# Swapping side chains on a minibinder for a chalcone isomerase domain protein

The target is a chalcone isomerase domain-containing protein from Gammaproteobacteria.

Target sequence: MAGIPVPTSARPVPDGPVLPLNGVGVRHKYFLRIYVAALYLPRPADSLNGVLSQPGPKRIWMHFLYYRVSRSQLVGGWLEGFRANLGSTEFQALSARITAFNAMFETLHRGDAVLLDYVPGIGTRVTVRGRERGVIPGADFYRALLRIWLGDHPADGGLKRALLAGHPPGPQ

Starting binder, a helical design of 71 residues: NAAIEQARREIAELLESRPEALAAINRHYRRELENPEGESEEDIRRKYRRQFLILRSILQSDIAQVLRDAQ

In silico complex, binder last:
């Protein structure tokens, strides 16, 4: 995908299940390639509800393609995605956790990776450039986070369709 | 890794992204002209001219930043 090898599976919880690749695509902005994203799920899903109905672990893997994405651009993108997909009551209920999430990011460059893992019973584990930044409690936060890519107002409509393919792309 | 070598790679990557982005803009523009969905041709043309100018501005700014970082 975009010249980047994409893992065909993931294991977000060390002693947990191996998750197959559900889909992979490229986030564009202004027609520029920004990052590759891949979704890993216990079972195939082709809709947001299909993803959310699975209680097990999940991973969003991001691999940056653009030469530089500043911390302020990342934070702005997170806020834009949350505001586009959450009502004002839901946004306010999550606002402290959104702030904590935003604080976990730094300027990223081409080749840098981000892992957004759902850990059942615990919450969202965030790993940036191979270093764990922290955990945001609550399954409700991870469900809100997924809506950035899979909600009714996704960051990139083509990427949403690719992540919800329900299987890896054909052999390359 | 020398700063100059890194700058050369980053500029090459920025330049490689331009033809793909321009091709995508042109494809979307042609598609919308053929199926305007209630927009005038002039409004569609103005919209995609704006997209090209934004793209050019972003790429010029990013190249300038790469050069500043390499000094």
């Amino acid at each position: 995908m975009a010249g980047i090898p994409v893992p065909t599976s993931a294991r977000p919880v060390p002693d947990g299940p191996v998750l197959p690749l559900n889909g992979v695509g490229v986030r564009h902005k202004y027609f520029l390639r920004i990052y590759v994203a891949a979704l890993y799920l216990p079972r195939p899903a082709d809709s947001l509800n299909g993803v959310l109905s699975q209680p097990g672990p999940k991973r969003i893997w991001m691999h940056f393609l653009y030469y530089r994405v500043s911390r302020s651009q990342l934070v702005g993108g997170w806020l834009e995605g949350f505001r586009a997909n959450l009502g004002s009551t839901e946004f306010q209920a999550l606002s402290a956790r959104i702030t904590a999430f935003n604080a976990m990011f730094e300027t990223l460059h081409r080749g840098d990776a981000v892992l957004l893992d759902y850990v059942p019973g615990i919450g969202t584990r965030v790993t940036v450039r191979g270093r764990e930044r922290g955990v945001i409690p609550g399954a409700d936060f991870y469900r809100a986070l997924l809506r950035i890519w899979l909600g009714d107002h996704p960051a990139d409509g083509g990427l949403k369709r690719a992540l919800l393919a329900g299987h890896p792309p054909g052999p390359q | 890794n020398a700063a100059i070598e890194q700058a050369r790679r980053e500029i090459a990557e920025l330049l490689e992204s331009r033809p793909e982005a321009l091709a995508a803009i042109n494809r979307h523009y042609r598609r919308e002209l053929e199926n305007p969905e209630g927009e005038s041709e002039e409004d569609i043309r103005r919209k995609y001219r704006r997209q090209f100018l934004i793209l050019r501005s972003i790429l010029q700014s990013d190249i300038a930043q790469v050069l500043r970082d390499a000094q």

The site on the target combines the aromatic loop residues Y30, F31, Y66 and Y67 with L32 and R33 in a strand and R110 in a loop. All structures and binding outcomes here are computed, not measured. The starting binder, which has no reliably predicted position on the target, is the first running best. Every swap is made in the binder, and each mutant is built on the running best and compared with it.

## L14Q + Q65L

This mutant puts a polar residue at position 14 in helix 1 and a greasy one at position 65 in helix 2. Neither original has known contacts. With L14Q + Q65L, the binder likely ranks below the running best. Its placement remains uncertain, so contacts offer no explanation, and neither swap can be blamed alone.

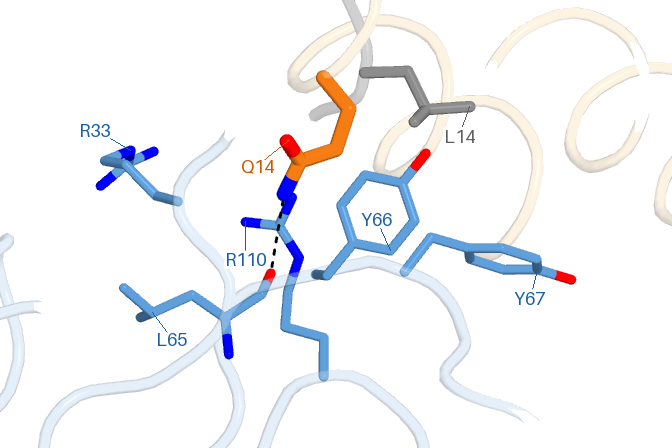
L14Q near target R33, L65, Y66, Y67 and R110, with the old side chain gray, the new one orange and target residues blue. Here and below, any dashes link polar atoms that lie close in one sampled model; some don't hold up in repeat predictions, and the text doesn't count them.

## I25L

I25, in helix 1, also has no known partner. Taken alone, the I25L variant is predicted to bind far more tightly than the running best. The binder now takes a definite position, with L25 against target F31. Leucine branches one carbon farther from the backbone than isoleucine, which may suit both the helix and the aromatic ring. This mutant becomes the running best.

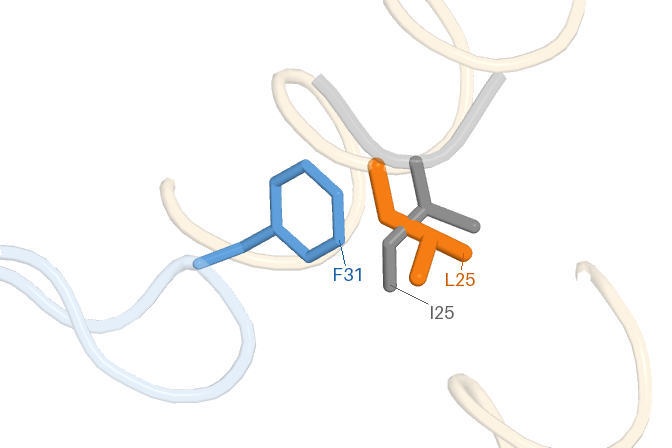
I25L beside target F31.

## L14I

L14 in helix 1 rests against target Y66 and Y67. The L14I change greatly increases predicted affinity and is carried forward. I14 touches only Y67, and the salt bridge to target R110 passes from binder E13 to E16. Perhaps the new shape lets the helix settle better. Notice that the preferred isomer is the opposite of that at position 25: equal size and greasiness do not guarantee equal fit.

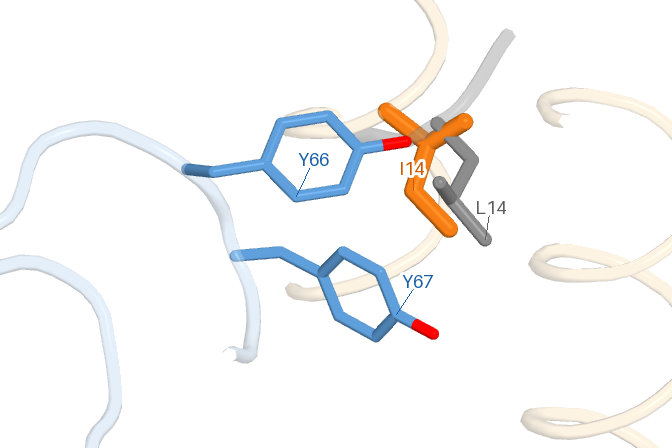
L14I beside target Y66 and Y67.

## D62G

D62 in helix 2 hydrogen-bonds to target Y66 and leans on Y67. With D62G, the binder likely ranks far below the running best. Glycine only grazes Y67, binder Q51 leaves target F31, and the R110 salt bridge returns from E16 to E13. Losing the carboxylate probably removes an anchor and lets the interface shift.

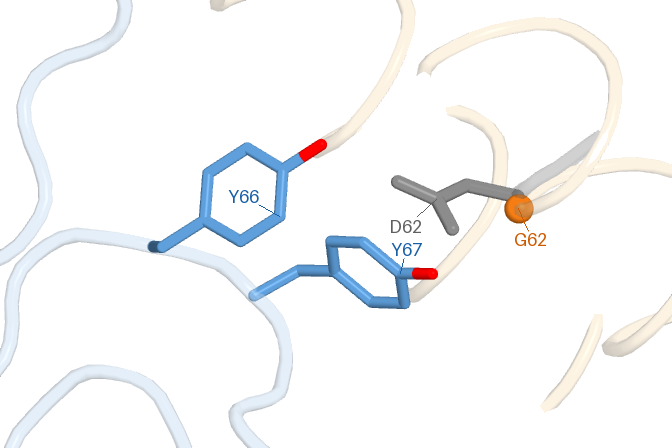
D62G beside target Y66 and Y67.

## D62N

Here the same aspartate, bonded to target Y66 and touching Y67, becomes an amide of similar shape. The variant is predicted to bind less tightly than the running best, though the drop is milder than with glycine. N62 touches and hydrogen-bonds to both tyrosines, so a longer contact list need not mean a better design. A charged carboxylate may simply accept a tyrosine's hydrogen bond more strongly.

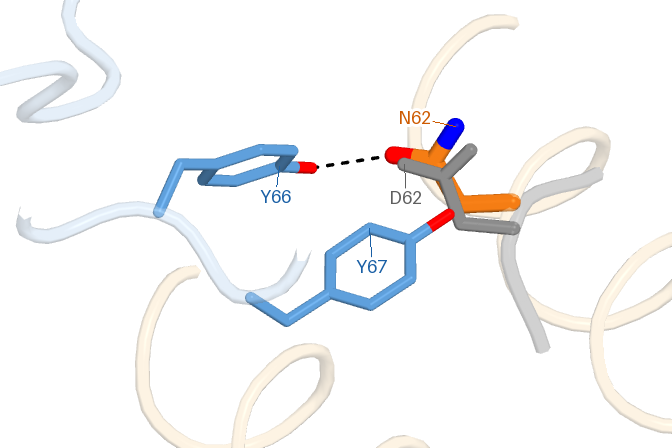
D62N beside target Y66 and Y67.

## A21G

A21 in helix 1 nestles against target F31 and L32. The A21G change sharply decreases predicted affinity. Glycine keeps only a faint touch on F31, and binder E16 loses its bridge to R110. The methyl group probably fills a snug space, and glycine may also loosen the helix.

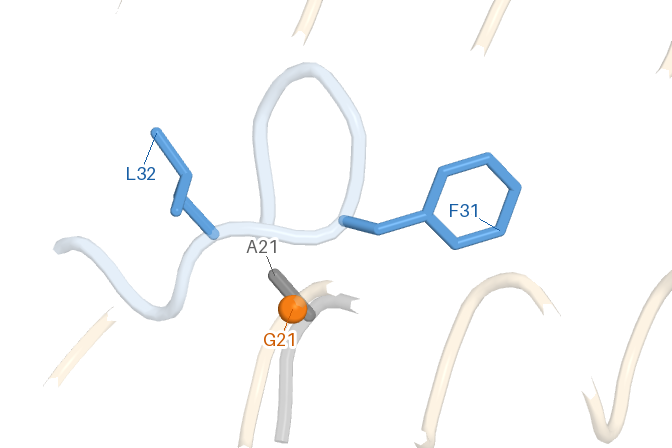
A21G beside target F31 and L32.

## A21G + Q51H

This mutant changes A21, which meets target F31 and L32, together with Q51, which meets F31 from helix 2. With both swaps, the binder likely ranks far below the running best. It no longer has a dependable placement. A21G causes a large drop by itself, so the contribution of Q51H is unclear.

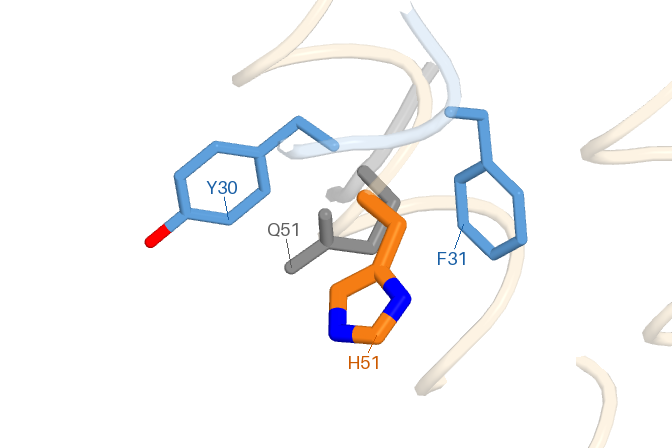
The Q51H swap near target Y30 and F31.

## L59V

L59 in helix 2 lies against target L32. Taken alone, the L59V variant is expected to bind much less tightly than the running best. Valine makes no lasting contact with the target, and binder Q51 loses F31. The shorter side chain probably cannot reach L32, and its branching near the backbone is less comfortable in a helix.

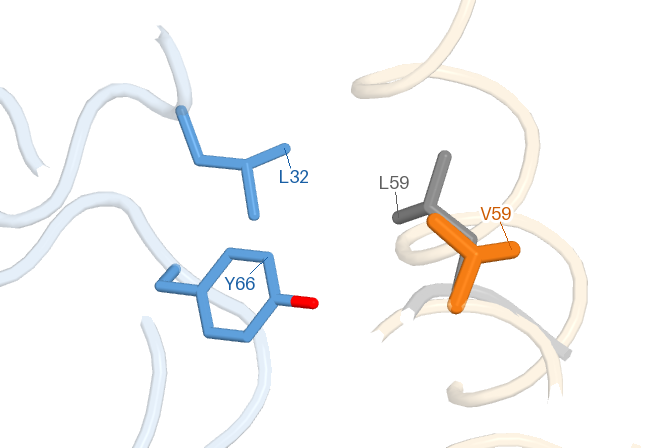
L59V near target L32 and Y66.

## E13L + R18H

Both swaps lie in helix 1, where E13 touches target Y67 and R110 and R18 has no consistent partner. Together they increase predicted affinity, and this mutant becomes the running best.

L13 keeps the same neighbours, while H18 lies against L32 and Y66 and hydrogen-bonds to Y66. Binder I58 also gains L32. These gains appear to outweigh the loss of the E16 bridge to R110, the E20 contact with R33 and the firm Q51 contact with F31. Leucine may suit the tyrosine ring, and histidine offers both a flat face and polar atoms, but the credit belongs to the pair.

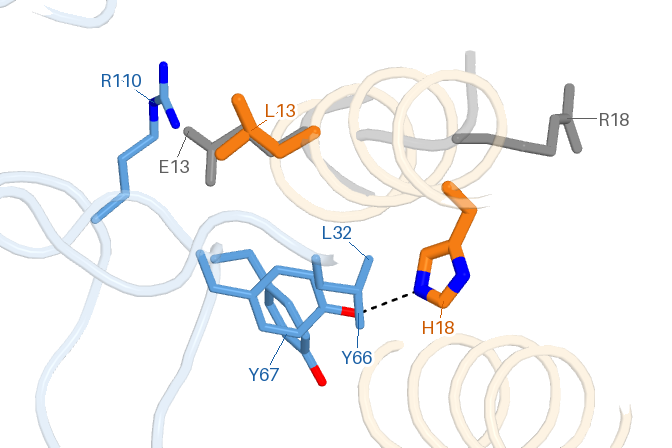
E13L + R18H among target L32, Y66, Y67 and R110.

## H28Y + Q51H

H28 in helix 1 rests on target F31, which Q51 now only brushes. With H28Y + Q51H, the binder likely ranks alongside the running best, which is retained. Y28 still rests on F31 and H51 still brushes it. Either ring seems acceptable at position 28.

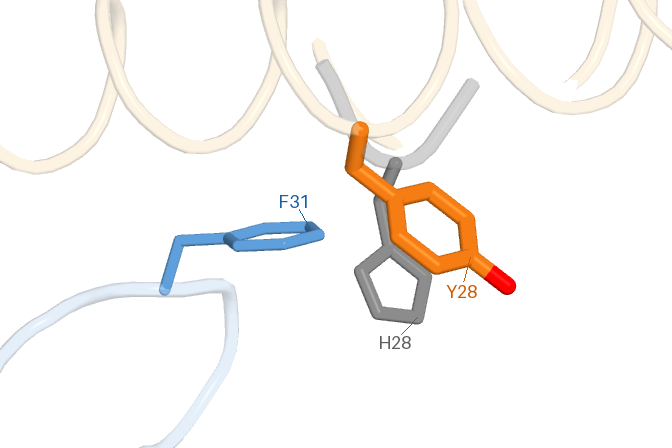
H28Y beside target F31.

## Q51H

This time Q51, with its faint touch on target F31, changes alone. The variant is predicted to bind about as tightly as the running best and is not kept. Histidine's contact is just as faint, suggesting that position 51 now lies at the margin of the interface.

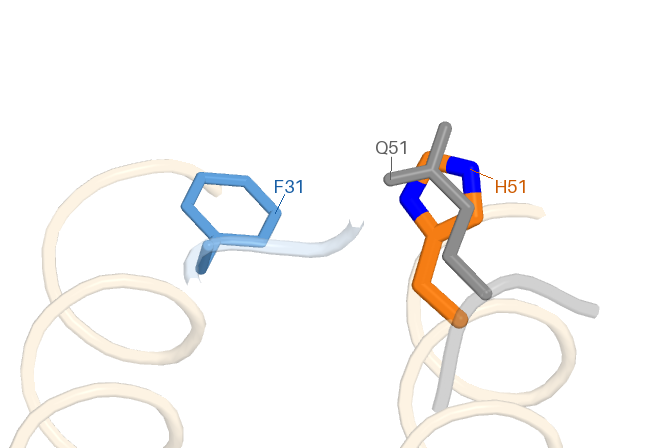
Q51H near target F31.

## D62M

In the running best, D62 touches and hydrogen-bonds to both target Y66 and Y67. The D62M change greatly decreases predicted affinity. The binder's placement becomes uncertain, plausibly because methionine is longer and cannot replace the carboxylate's hydrogen bonds.

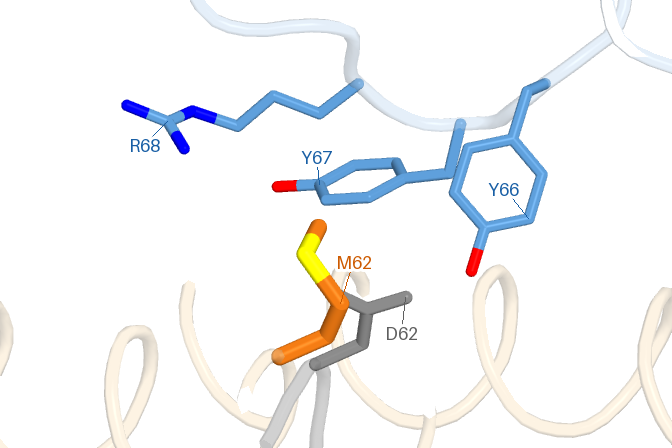
D62M near target Y66, Y67 and R68.

## I14G

I14 in helix 1 presses on target Y67. With I14G, the binder likely ranks far below the running best, and again no reliable arrangement emerges. Glycine probably leaves a gap beside the ring and weakens the helix. Together with L14I, this suggests that position 14 needs hydrophobic bulk of a particular shape.

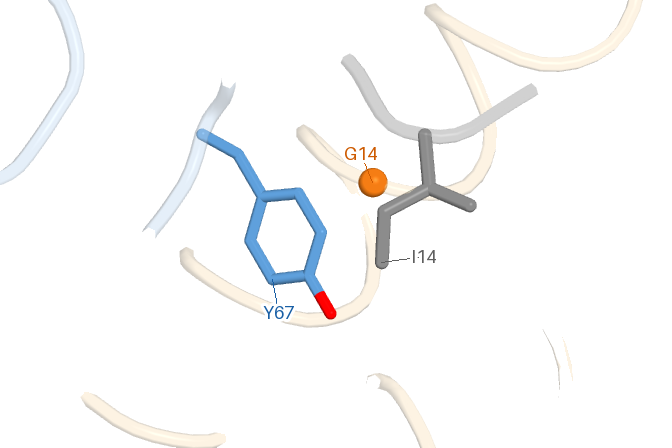
I14G beside target Y67.

## E37D

E37 sits in a binder loop and makes no regular contact with the target. The E37D variant is expected to bind about as tightly as the running best, which stays unchanged. D37 has no partner either, and shortening a distant side chain while keeping its charge presumably disturbs little.

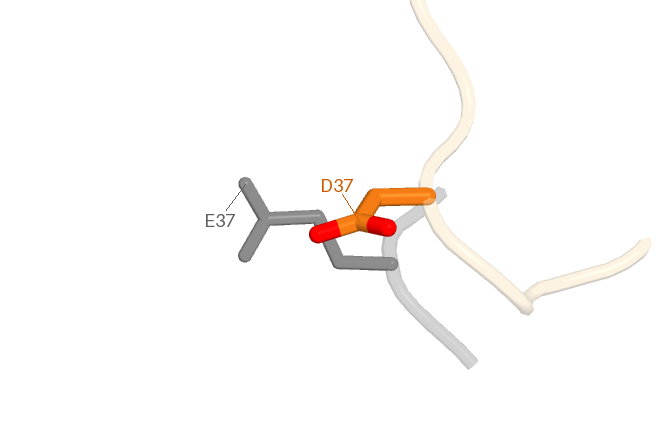
E37D, with no target residue close enough to draw.

## P19A

P19 lies in helix 1 without a stable partner on the target. The P19A change increases predicted affinity and is carried forward. A19 has no partner either, so direct contacts do not explain the gain. Proline lacks the backbone NH used in helical hydrogen bonds, and alanine may steady the stretch that presents H18 and A21.

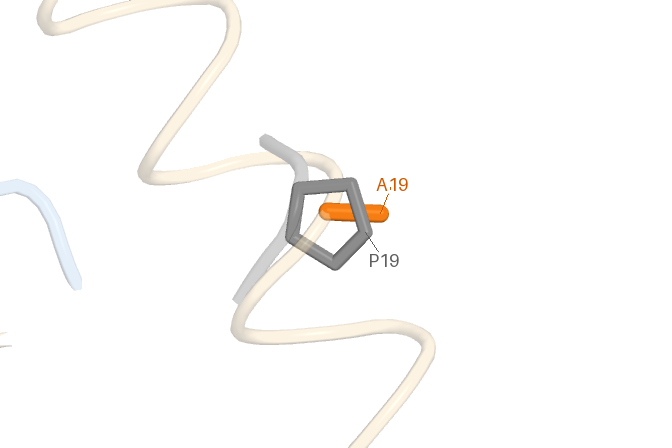
P19A, with no target residue close enough to draw.

## D62L

D62 in helix 2 now hydrogen-bonds to target Y66 and lies against both Y66 and Y67. With D62L, the binder likely ranks far below the running best. Leucine touches only Y66 and cannot hydrogen-bond through its side chain. All the swaps here fit one inference: this spot prefers a short hydrogen-bond acceptor, ideally a charged one.

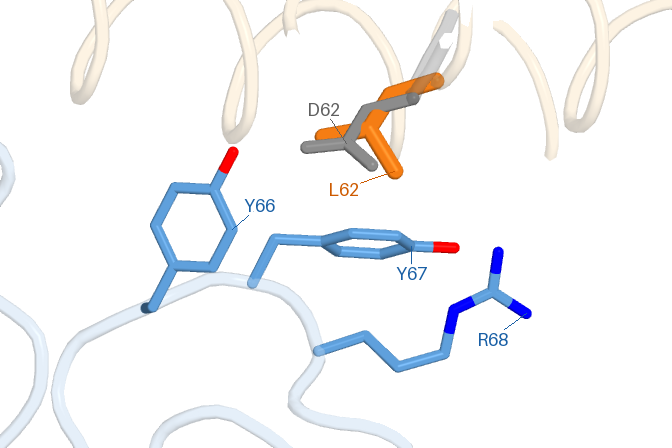
D62L near target Y66, Y67 and R68.

## L13K

L13 in helix 1 meets target Y67 and R110. Taken alone, the L13K variant is predicted to bind less tightly than the running best. Lysine loses Y67 and, while still touching R110, brings a positive charge close to it. Repulsion and lost packing probably outweigh a new contact between binder Q65 and target R68.

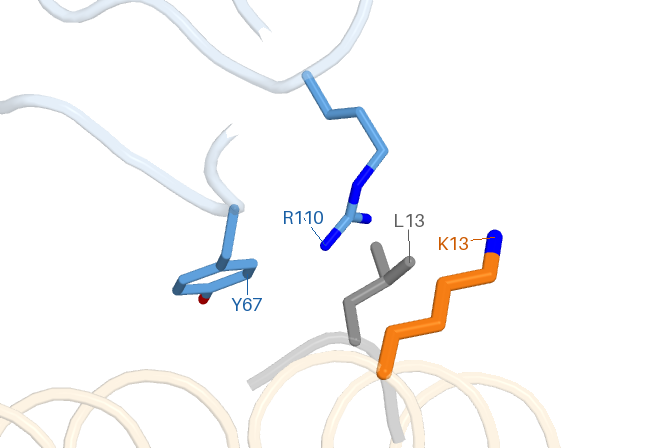
L13K beside target Y67 and R110.

## The resulting design

The overall best is the P19A mutant, which carries E13L + L14I + R18H + P19A + I25L. It is predicted to bind far better than the start, with a confidently modelled interface.

Its sequence: NAAIEQARREIALILESHAEALAALNRHYRRELENPEGESEEDIRRKYRRQFLILRSILQSDIAQVLRDAQ

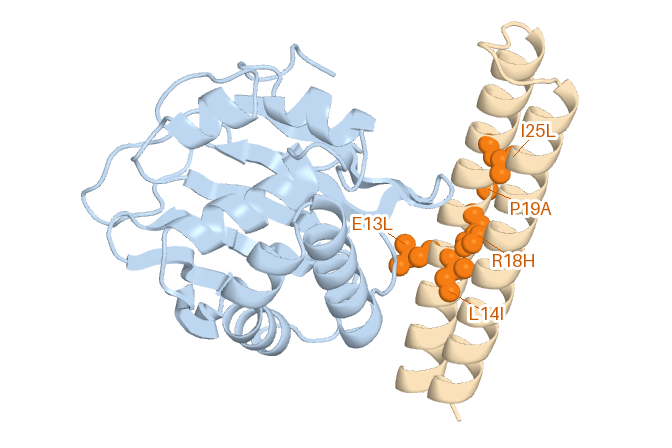
The whole final complex, with the target pale blue, the binder pale orange and side chains that differ from the start as orange spheres.

## What this target wants from a binder

The predictions favor close, mostly hydrophobic packing around target Y30, F31 and L32. Binder A21, A24, L25, H28 and Y48 surround F31, while I54 and I58 meet Y30, and H18, A21, L55 and I58 meet L32. Leucine is preferred to isoleucine at 25, and alanine to glycine at 21. Leucine also beats valine at 59, although it is not among the final contacts.

Around target Y66 and Y67, the predictions favor packing combined with hydrogen bonds. Binder E10, L13, I14, D62 and V66 meet Y67, and S17, H18 and D62 meet Y66. The clearest preferences are isoleucine at 14 and aspartate at 62. Leucine at 13 and histidine at 18 are favored as a pair, and alanine is preferred to proline at 19. Positions 28, 37 and 51 tolerate the swaps tried.

The models argue against glycine at 14, 21 or 62, a greasy or neutral replacement for D62, and a positive charge at 13 next to target R110.